# Substitutions in a minibinder against the HMA domain of copper-transporting ATPase 1

A loop methionine stands out in this site on the HMA domain of rat copper-transporting ATPase 1: all three helices of a 92-residue minibinder gather around it. The structures here are predictions, and every change in binding is calculated from them, not measured.

Target sequence: NKCYIQVSGMTCASCVANIERNLRREEGIYSVLVALMAGKAEVRYNPAVIQPRVIAELIRELGFGAV

Starting binder: SELARLRNATYEVEDEIMDVLFDIKDEADKLPPKERRRIERLTAAARAENFARVDAIMAKYPPPQEAERRRPYIAAQREFLPELRRILREAQ

Co-folded model of the target and the binder:
């Protein structure tokens, strides 16, 4: 599955790298890419293992807004 | 307006970069492990260089200067795309 999560509070490229690195370690996430200026993350995931609500929560735990 | 055009151009170039990066991953996943790791390293190096350029732009043009930061950002991302497309061709 693929989902888009709106991300706010990203001020630099290191924010993008941080989100991508941390999400890629999660079970059920196949790939993730973040667009800095558009403020979105595109995540490819296994819906049997993880849901978009949880992915958004992980981004929030890193210190960013996520919906 | 110019800001609306710049915002749209930003969205378009970021979208295209994301598409190419996903295509690189898709092609690299089909490769034997040694070749896949080589493609992953090339991609990571290119992205790191692009991130350094983005950070320099954001430092030079703080947030109230939206147009002034978006113009060099868009230009930098447009320069980044050919490098990514070359890596994609190497993965194919």
């Amino acid at each position: 599955n693929k989902c888009y999560i709106q991300v706010s509070g990203m001020t630099c490229a290191s924010c993008v790298a941080n989100i991508e690195r941390n999400l890629r370690r999660e079970e059920g996430i196949y790939s993730v890419l973040v667009a800095l200026m558009a403020g979105k993350a595109e995540v490819r995931y296994n819906p049997a293992v993880i849901q978009p609500r949880v992915i958004a929560e992980l981004i929030r735990e890193l210190g960013f807004g996520a919906v | 307006s110019e800001l609306a055009r710049l915002r749209n151009a930003t969205y378009e170039v970021e979208d295209e970069i994301m598409d190419v990066l996903f295509d690189i991953k898709d092609e690299a996943d089909k490769l034997p492990p040694k070749e896949r790791r080589r493609i992953e390293r090339l991609t990571a190096a290119a992205r790191a260089e692009n991130f350094a350029r983005v950070d320099a732009i954001m430092a030079k043009y703080p947030p109230p200067q939206e147009a002034e930061r978006r113009r060099p950002y868009i230009a930098a991302q447009r320069e980044f795309l050919p490098e990514l497309r070359r890596i994609l061709r190497e993965a194919q």

That methionine, target Met37, initially touches binder Thr10, Glu14, Met58, Arg70 and Tyr73. The binder's first helix also lies across the target's strands, while its second meets the target helix bearing Ala13 and Glu20. Each round is compared with the working design, the best-ranked sequence up to that point.

Round 1. Lysine in place of binder Glu14 ranks far worse. The glutamate, on the first helix, rests against target Ala35 and Met37 and hydrogen-bonds to the backbone of Leu36, Met37 and Ala38. Lysine cannot accept hydrogen bonds from backbone amides, which may be why the variant has no reliable placement on the target.

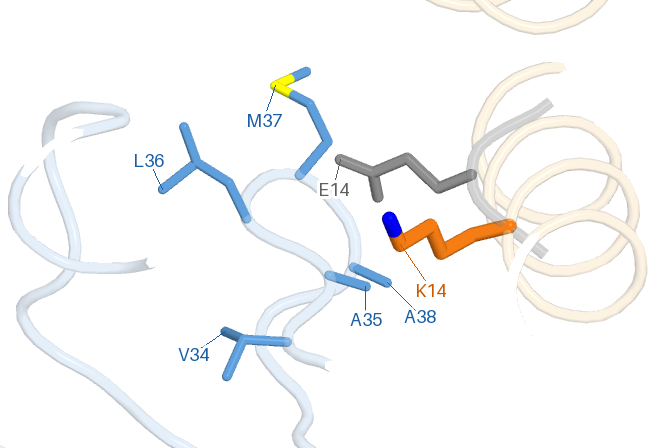
Lysine (orange) in place of binder Glu14 (gray), with target residues Val34 through Ala38 in blue. Only one of the repeated predictions is pictured each time, with dashes for its possible hydrogen bonds; the text follows the consensus of the predictions, so the two can differ.

Round 2. Phenylalanine in place of binder Arg47 is predicted to impair binding severely. From the second helix, the arginine forms a salt bridge with target Glu20, despite the like charge of target Arg24 nearby. With the neutral ring, the binder's position becomes uncertain, suggesting that the salt bridge outweighs any repulsion.

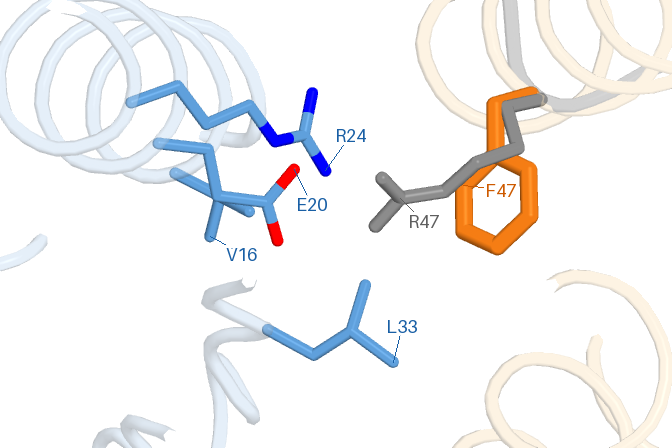
Phenylalanine in place of binder Arg47, overlaid on the earlier design's pose, near target Val16, Glu20, Arg24 and Leu33.

Round 3. With glutamate in place of Tyr11, the binder ranks better. The first-helix tyrosine leans on target Ala38, whereas the glutamate only grazes target Lys40. Attraction between opposite charges could help, though so faint a contact is thin evidence. Glu11 enters the working design.

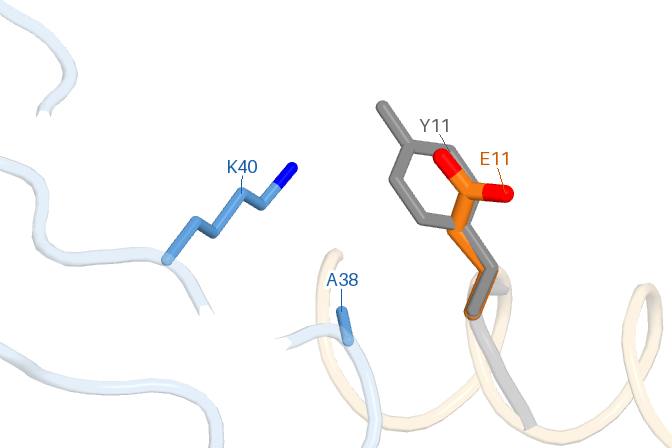
Glutamate in place of binder Tyr11, beside target Ala38 and Lys40.

Round 4. Asparagine in place of binder Asp55 leaves the ranking about the same. At this second-helix position, both side chains hydrogen-bond to the backbone of target Ala13. They are similar in shape and each offers an accepting oxygen, so the charge appears dispensable. The working design keeps Asp55.

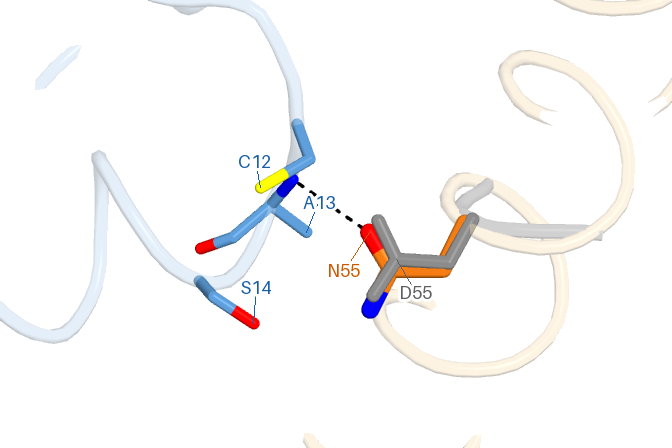
Asparagine in place of binder Asp55, with target Cys12, Ala13 and Ser14.

Round 5. Proline in place of binder Asp55 is expected to make a much weaker binder. Its side chain cannot reproduce the hydrogen bond to target Ala13, and its ring tends to distort a helix. Either effect could explain why no dependable arrangement of the complex emerges.

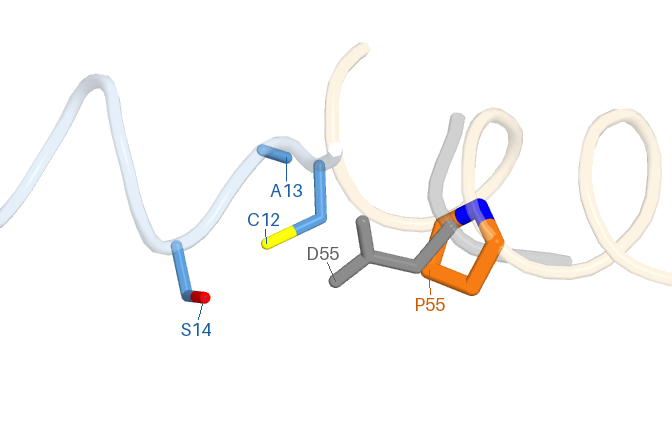
Proline in place of binder Asp55, with target Cys12, Ala13 and Ser14.

Round 6. Leucine in place of binder Phe51 ranks far worse. The phenylalanine extends from the second helix to cover target Ala13 and Val16, while the leucine variant cannot be placed with confidence. Hydrophobicity alone seems insufficient, perhaps because these small target side chains need a broad ring to fill the space above them.

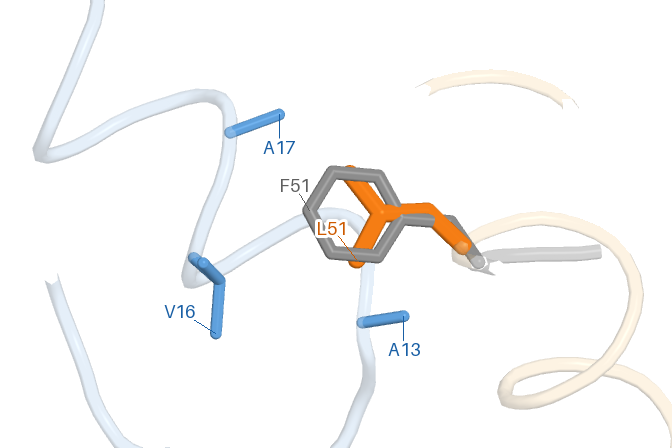
Leucine in place of binder Phe51, facing target Ala13, Val16 and Ala17.

Round 7. Predicted binding is essentially unchanged by leucine in place of binder Arg70. Both residues reach from the third helix to touch target Met37, so leucine plausibly stands in for the hydrocarbon part of arginine. The substitution is not carried forward.

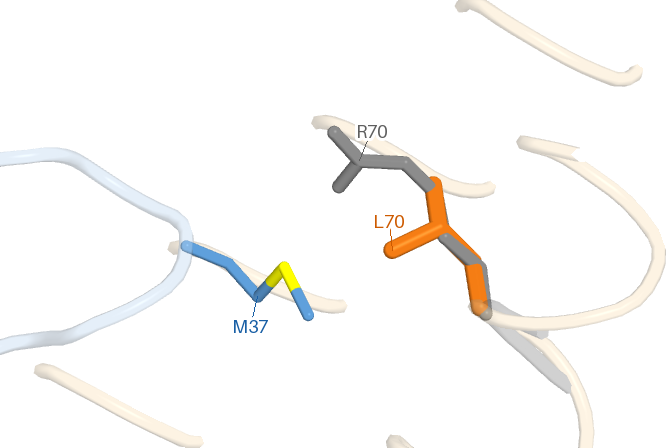
Leucine in place of binder Arg70, next to target Met37.

Round 8. With alanine in place of Pro82, the binder is predicted to bind far worse. Neither residue at this third-helix position makes a lasting contact with the target, so the interface offers no explanation. An effect on the shape of the helix is possible.

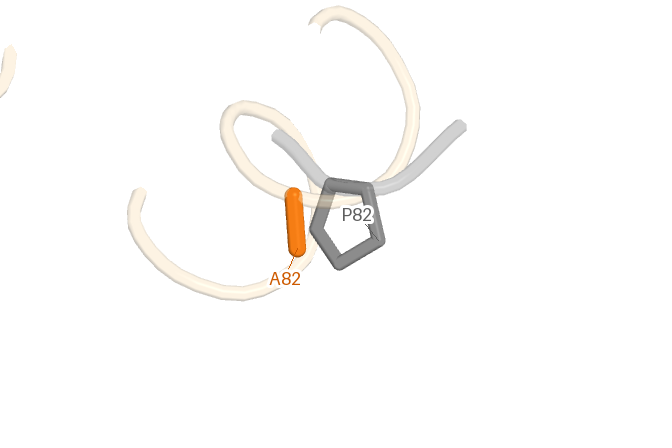
Alanine in place of binder Pro82, with no target residue close enough to show.

Round 9. Methionine in place of binder Glu14, together with aspartate in place of binder Phe22, ranks far worse. Methionine cannot match the glutamate's hydrogen bonds to the target loop. Phe22, on the first helix, lies against target Leu33, Glu42 and Arg44, where aspartate would offer less surface and bring a negative charge near Glu42. The modelled complex is unreliable, and the loss cannot be divided between the substitutions.

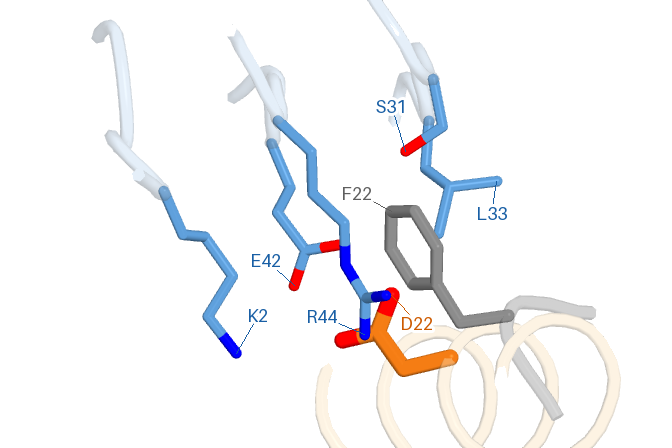
Aspartate in place of binder Phe22, near target Ser31, Leu33, Glu42 and Arg44.

Round 10. Histidine in place of binder Arg70 is predicted to improve binding. Like arginine and leucine, it touches target Met37, so that contact alone does not explain the gain. Elsewhere, binder Glu11 now forms a salt bridge with target Lys40, and binder Met58 reaches target Leu36. The compact ring may let the binder settle a little differently. His70 joins the working design.

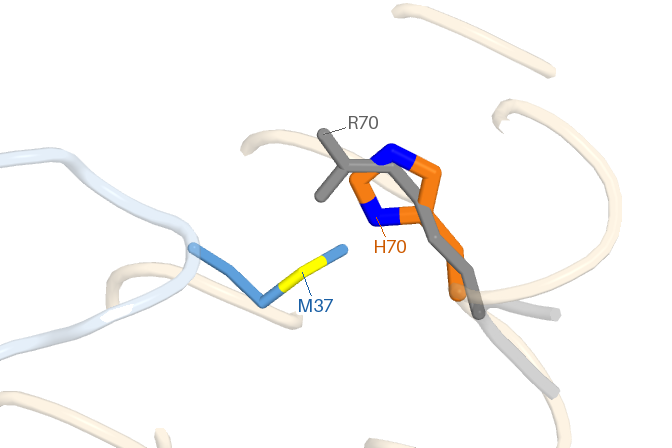
Histidine in place of binder Arg70, next to target Met37.

Round 11. The binder with tyrosine in place of Glu11 and asparagine in place of Asp55 ranks better. The restored tyrosine trades the salt bridge with target Lys40 for contact with Ala38, while the asparagine preserves the hydrogen bond and packing at target Ala13. Binder Met58 gains contact with target Thr11 and Cys12, as binder Met18 draws away from target Glu42 and binder His70 from target Met37. Neither substitution can take the credit alone: earlier, tyrosine ranks below glutamate and asparagine is neutral, so context seems to matter. Both are carried forward.

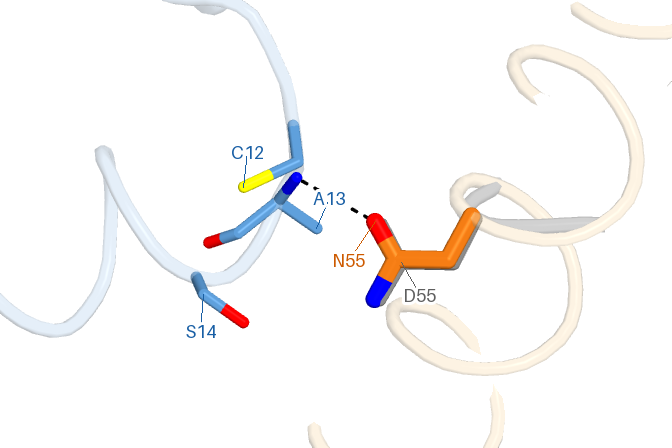
Asparagine in place of binder Asp55, alongside target Cys12, Ala13 and Ser14.

Round 12. Aspartate in place of binder Met18 is predicted to impair binding greatly. The first-helix methionine covers target Leu33 and Ala35, a nonpolar patch on the strands. The variant has no trustworthy docked position, probably because a short, charged side chain fills this space poorly and is costly to remove from water.

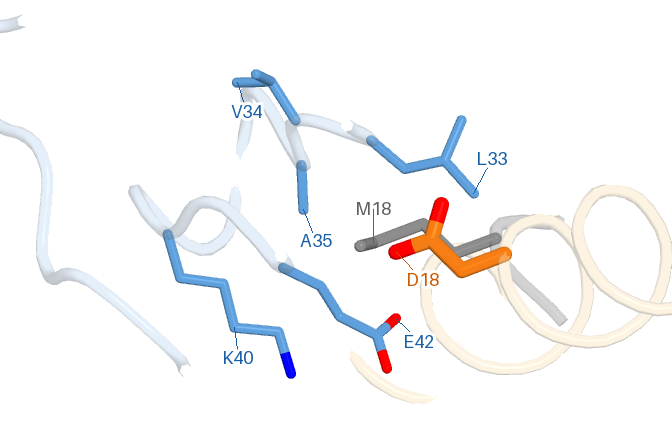
Aspartate in place of binder Met18, near target Leu33, Ala35, Lys40 and Glu42.

Round 13. Glutamine in place of binder Glu12 ranks about level with the working design. Neither side chain consistently reaches the target from this first-helix position. Binder Met18 regains its contact with target Glu42 without evident benefit, and Glu12 stays.

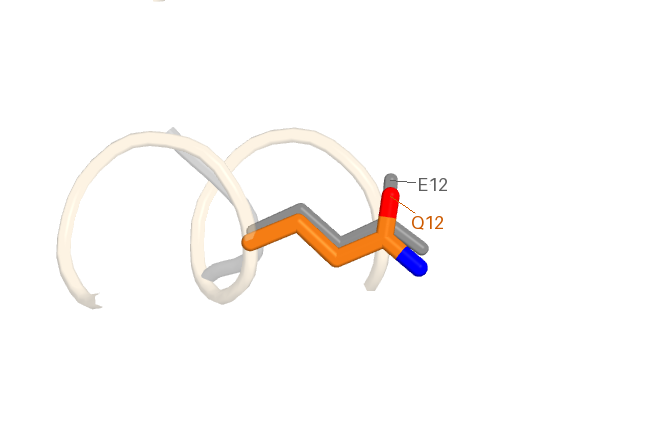
Glutamine in place of binder Glu12, with no target residue near enough to draw.

Round 14. Tyrosine in place of binder Phe22 is expected to give a weaker binder. The ring still lies against target Leu33, Glu42 and Arg44, and it adds hydrogen bonds to the backbone and side chain of Glu42, which binder Met18 also touches again. These additions do not explain the decline; perhaps they fail to repay the cost of stripping water from the hydroxyl. Phe22 is retained.

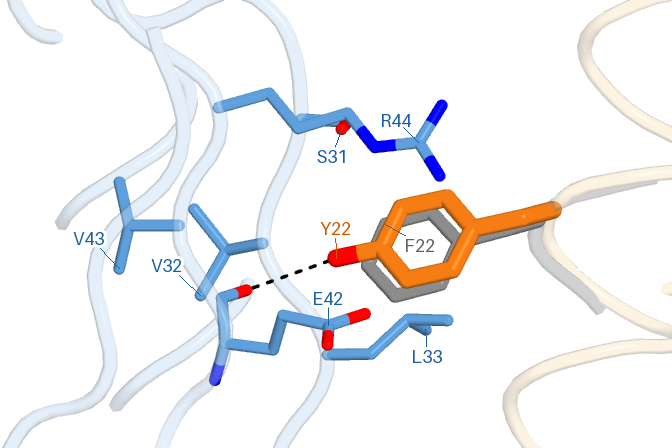
Tyrosine in place of binder Phe22, among target residues including Leu33, Glu42 and Arg44.

Round 15. Leucine in place of binder His70, combined with leucine in place of binder Ala76, has little effect on predicted binding. Leu70 sits against target Met37, which the histidine now only brushes, and binder Met58 shifts from target Thr11 and Cys12 to Met37. Position 76, also on the third helix, has no persistent target contact with either side chain. The gains and losses may cancel, and neither substitution is kept.

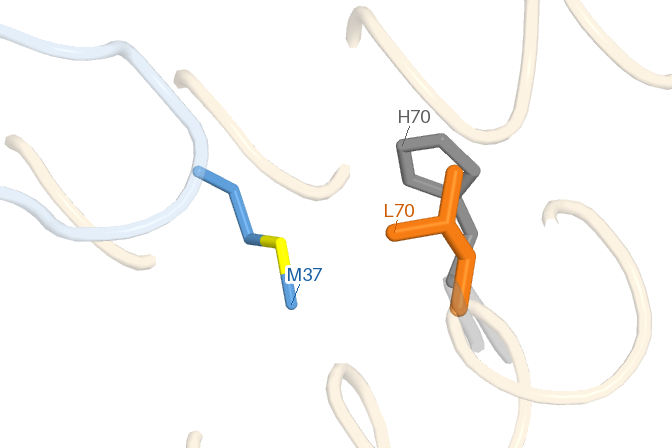
Leucine in place of binder His70, beside target Met37.

Round 16. The ranking holds roughly steady with glutamine in place of binder Asn8. This lengthens a polar side chain on the first helix that has no stable target contact before or after. Binder Met18 again picks up target Glu42, and the working design stays as it is.

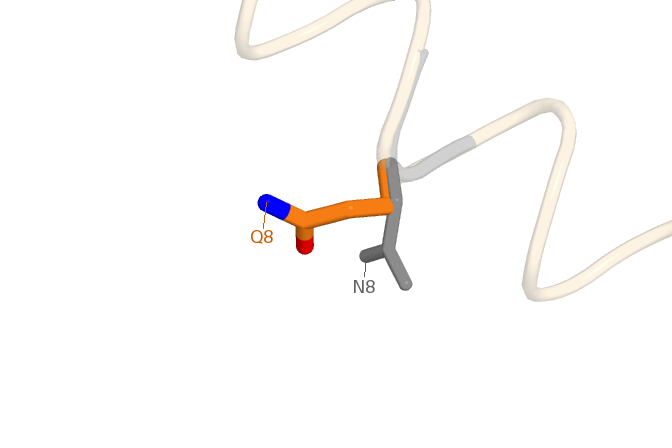
Glutamine in place of binder Asn8, with no target residue within drawing range.

The best design overall comes from round 11 and ranks far better than the start, with a confidently predicted interface. Because position 11 returns to tyrosine, it differs from the starting binder only by asparagine in place of Asp55 and histidine in place of Arg70.

Final binder: SELARLRNATYEVEDEIMDVLFDIKDEADKLPPKERRRIERLTAAARAENFARVNAIMAKYPPPQEAERHRPYIAAQREFLPELRRILREAQ

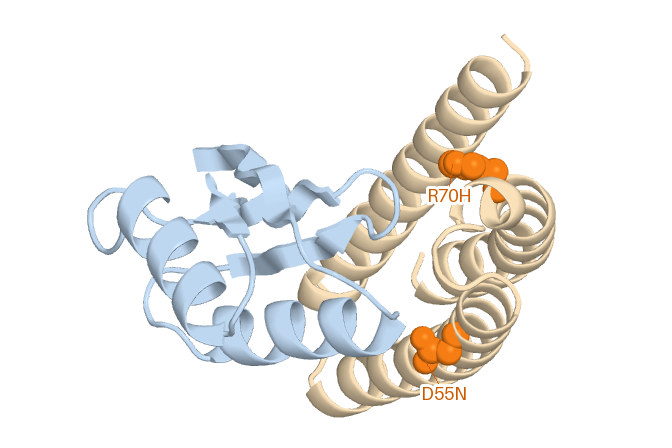
The final complex, with the target pale blue, the binder pale orange and the changed binder side chains, Asn55 and His70, as orange spheres.

Against this target, the predictions favor a binder that pairs hydrogen bonds to exposed backbone with well-fitted nonpolar packing. On the first helix, that means Glu14 for the target backbone from Leu36 to Ala38, nonpolar Met18 over target Leu33 and Ala35, and the plain aromatic ring of Phe22 on the strands. Salt bridges from binder Asp15 to target Lys40 and from binder Asp26 to target Arg44 flank these contacts, but are untested.

On the second helix, the predictions favor positively charged Arg47 opposite target Glu20, aromatic Phe51 over target Ala13 and Val16, and a small hydrogen-bond acceptor, asparagine or aspartate, at position 55. Binder position 70 is more tolerant, with histidine ranking above arginine, while the preference at position 11 appears to depend on context.

The predictions disfavor lysine at binder position 14, aspartate at 18, an added hydroxyl at 22, phenylalanine at 47, leucine at 51 and proline at 55. They also argue against alanine in place of binder Pro82, even though that residue has no steady contact with the target.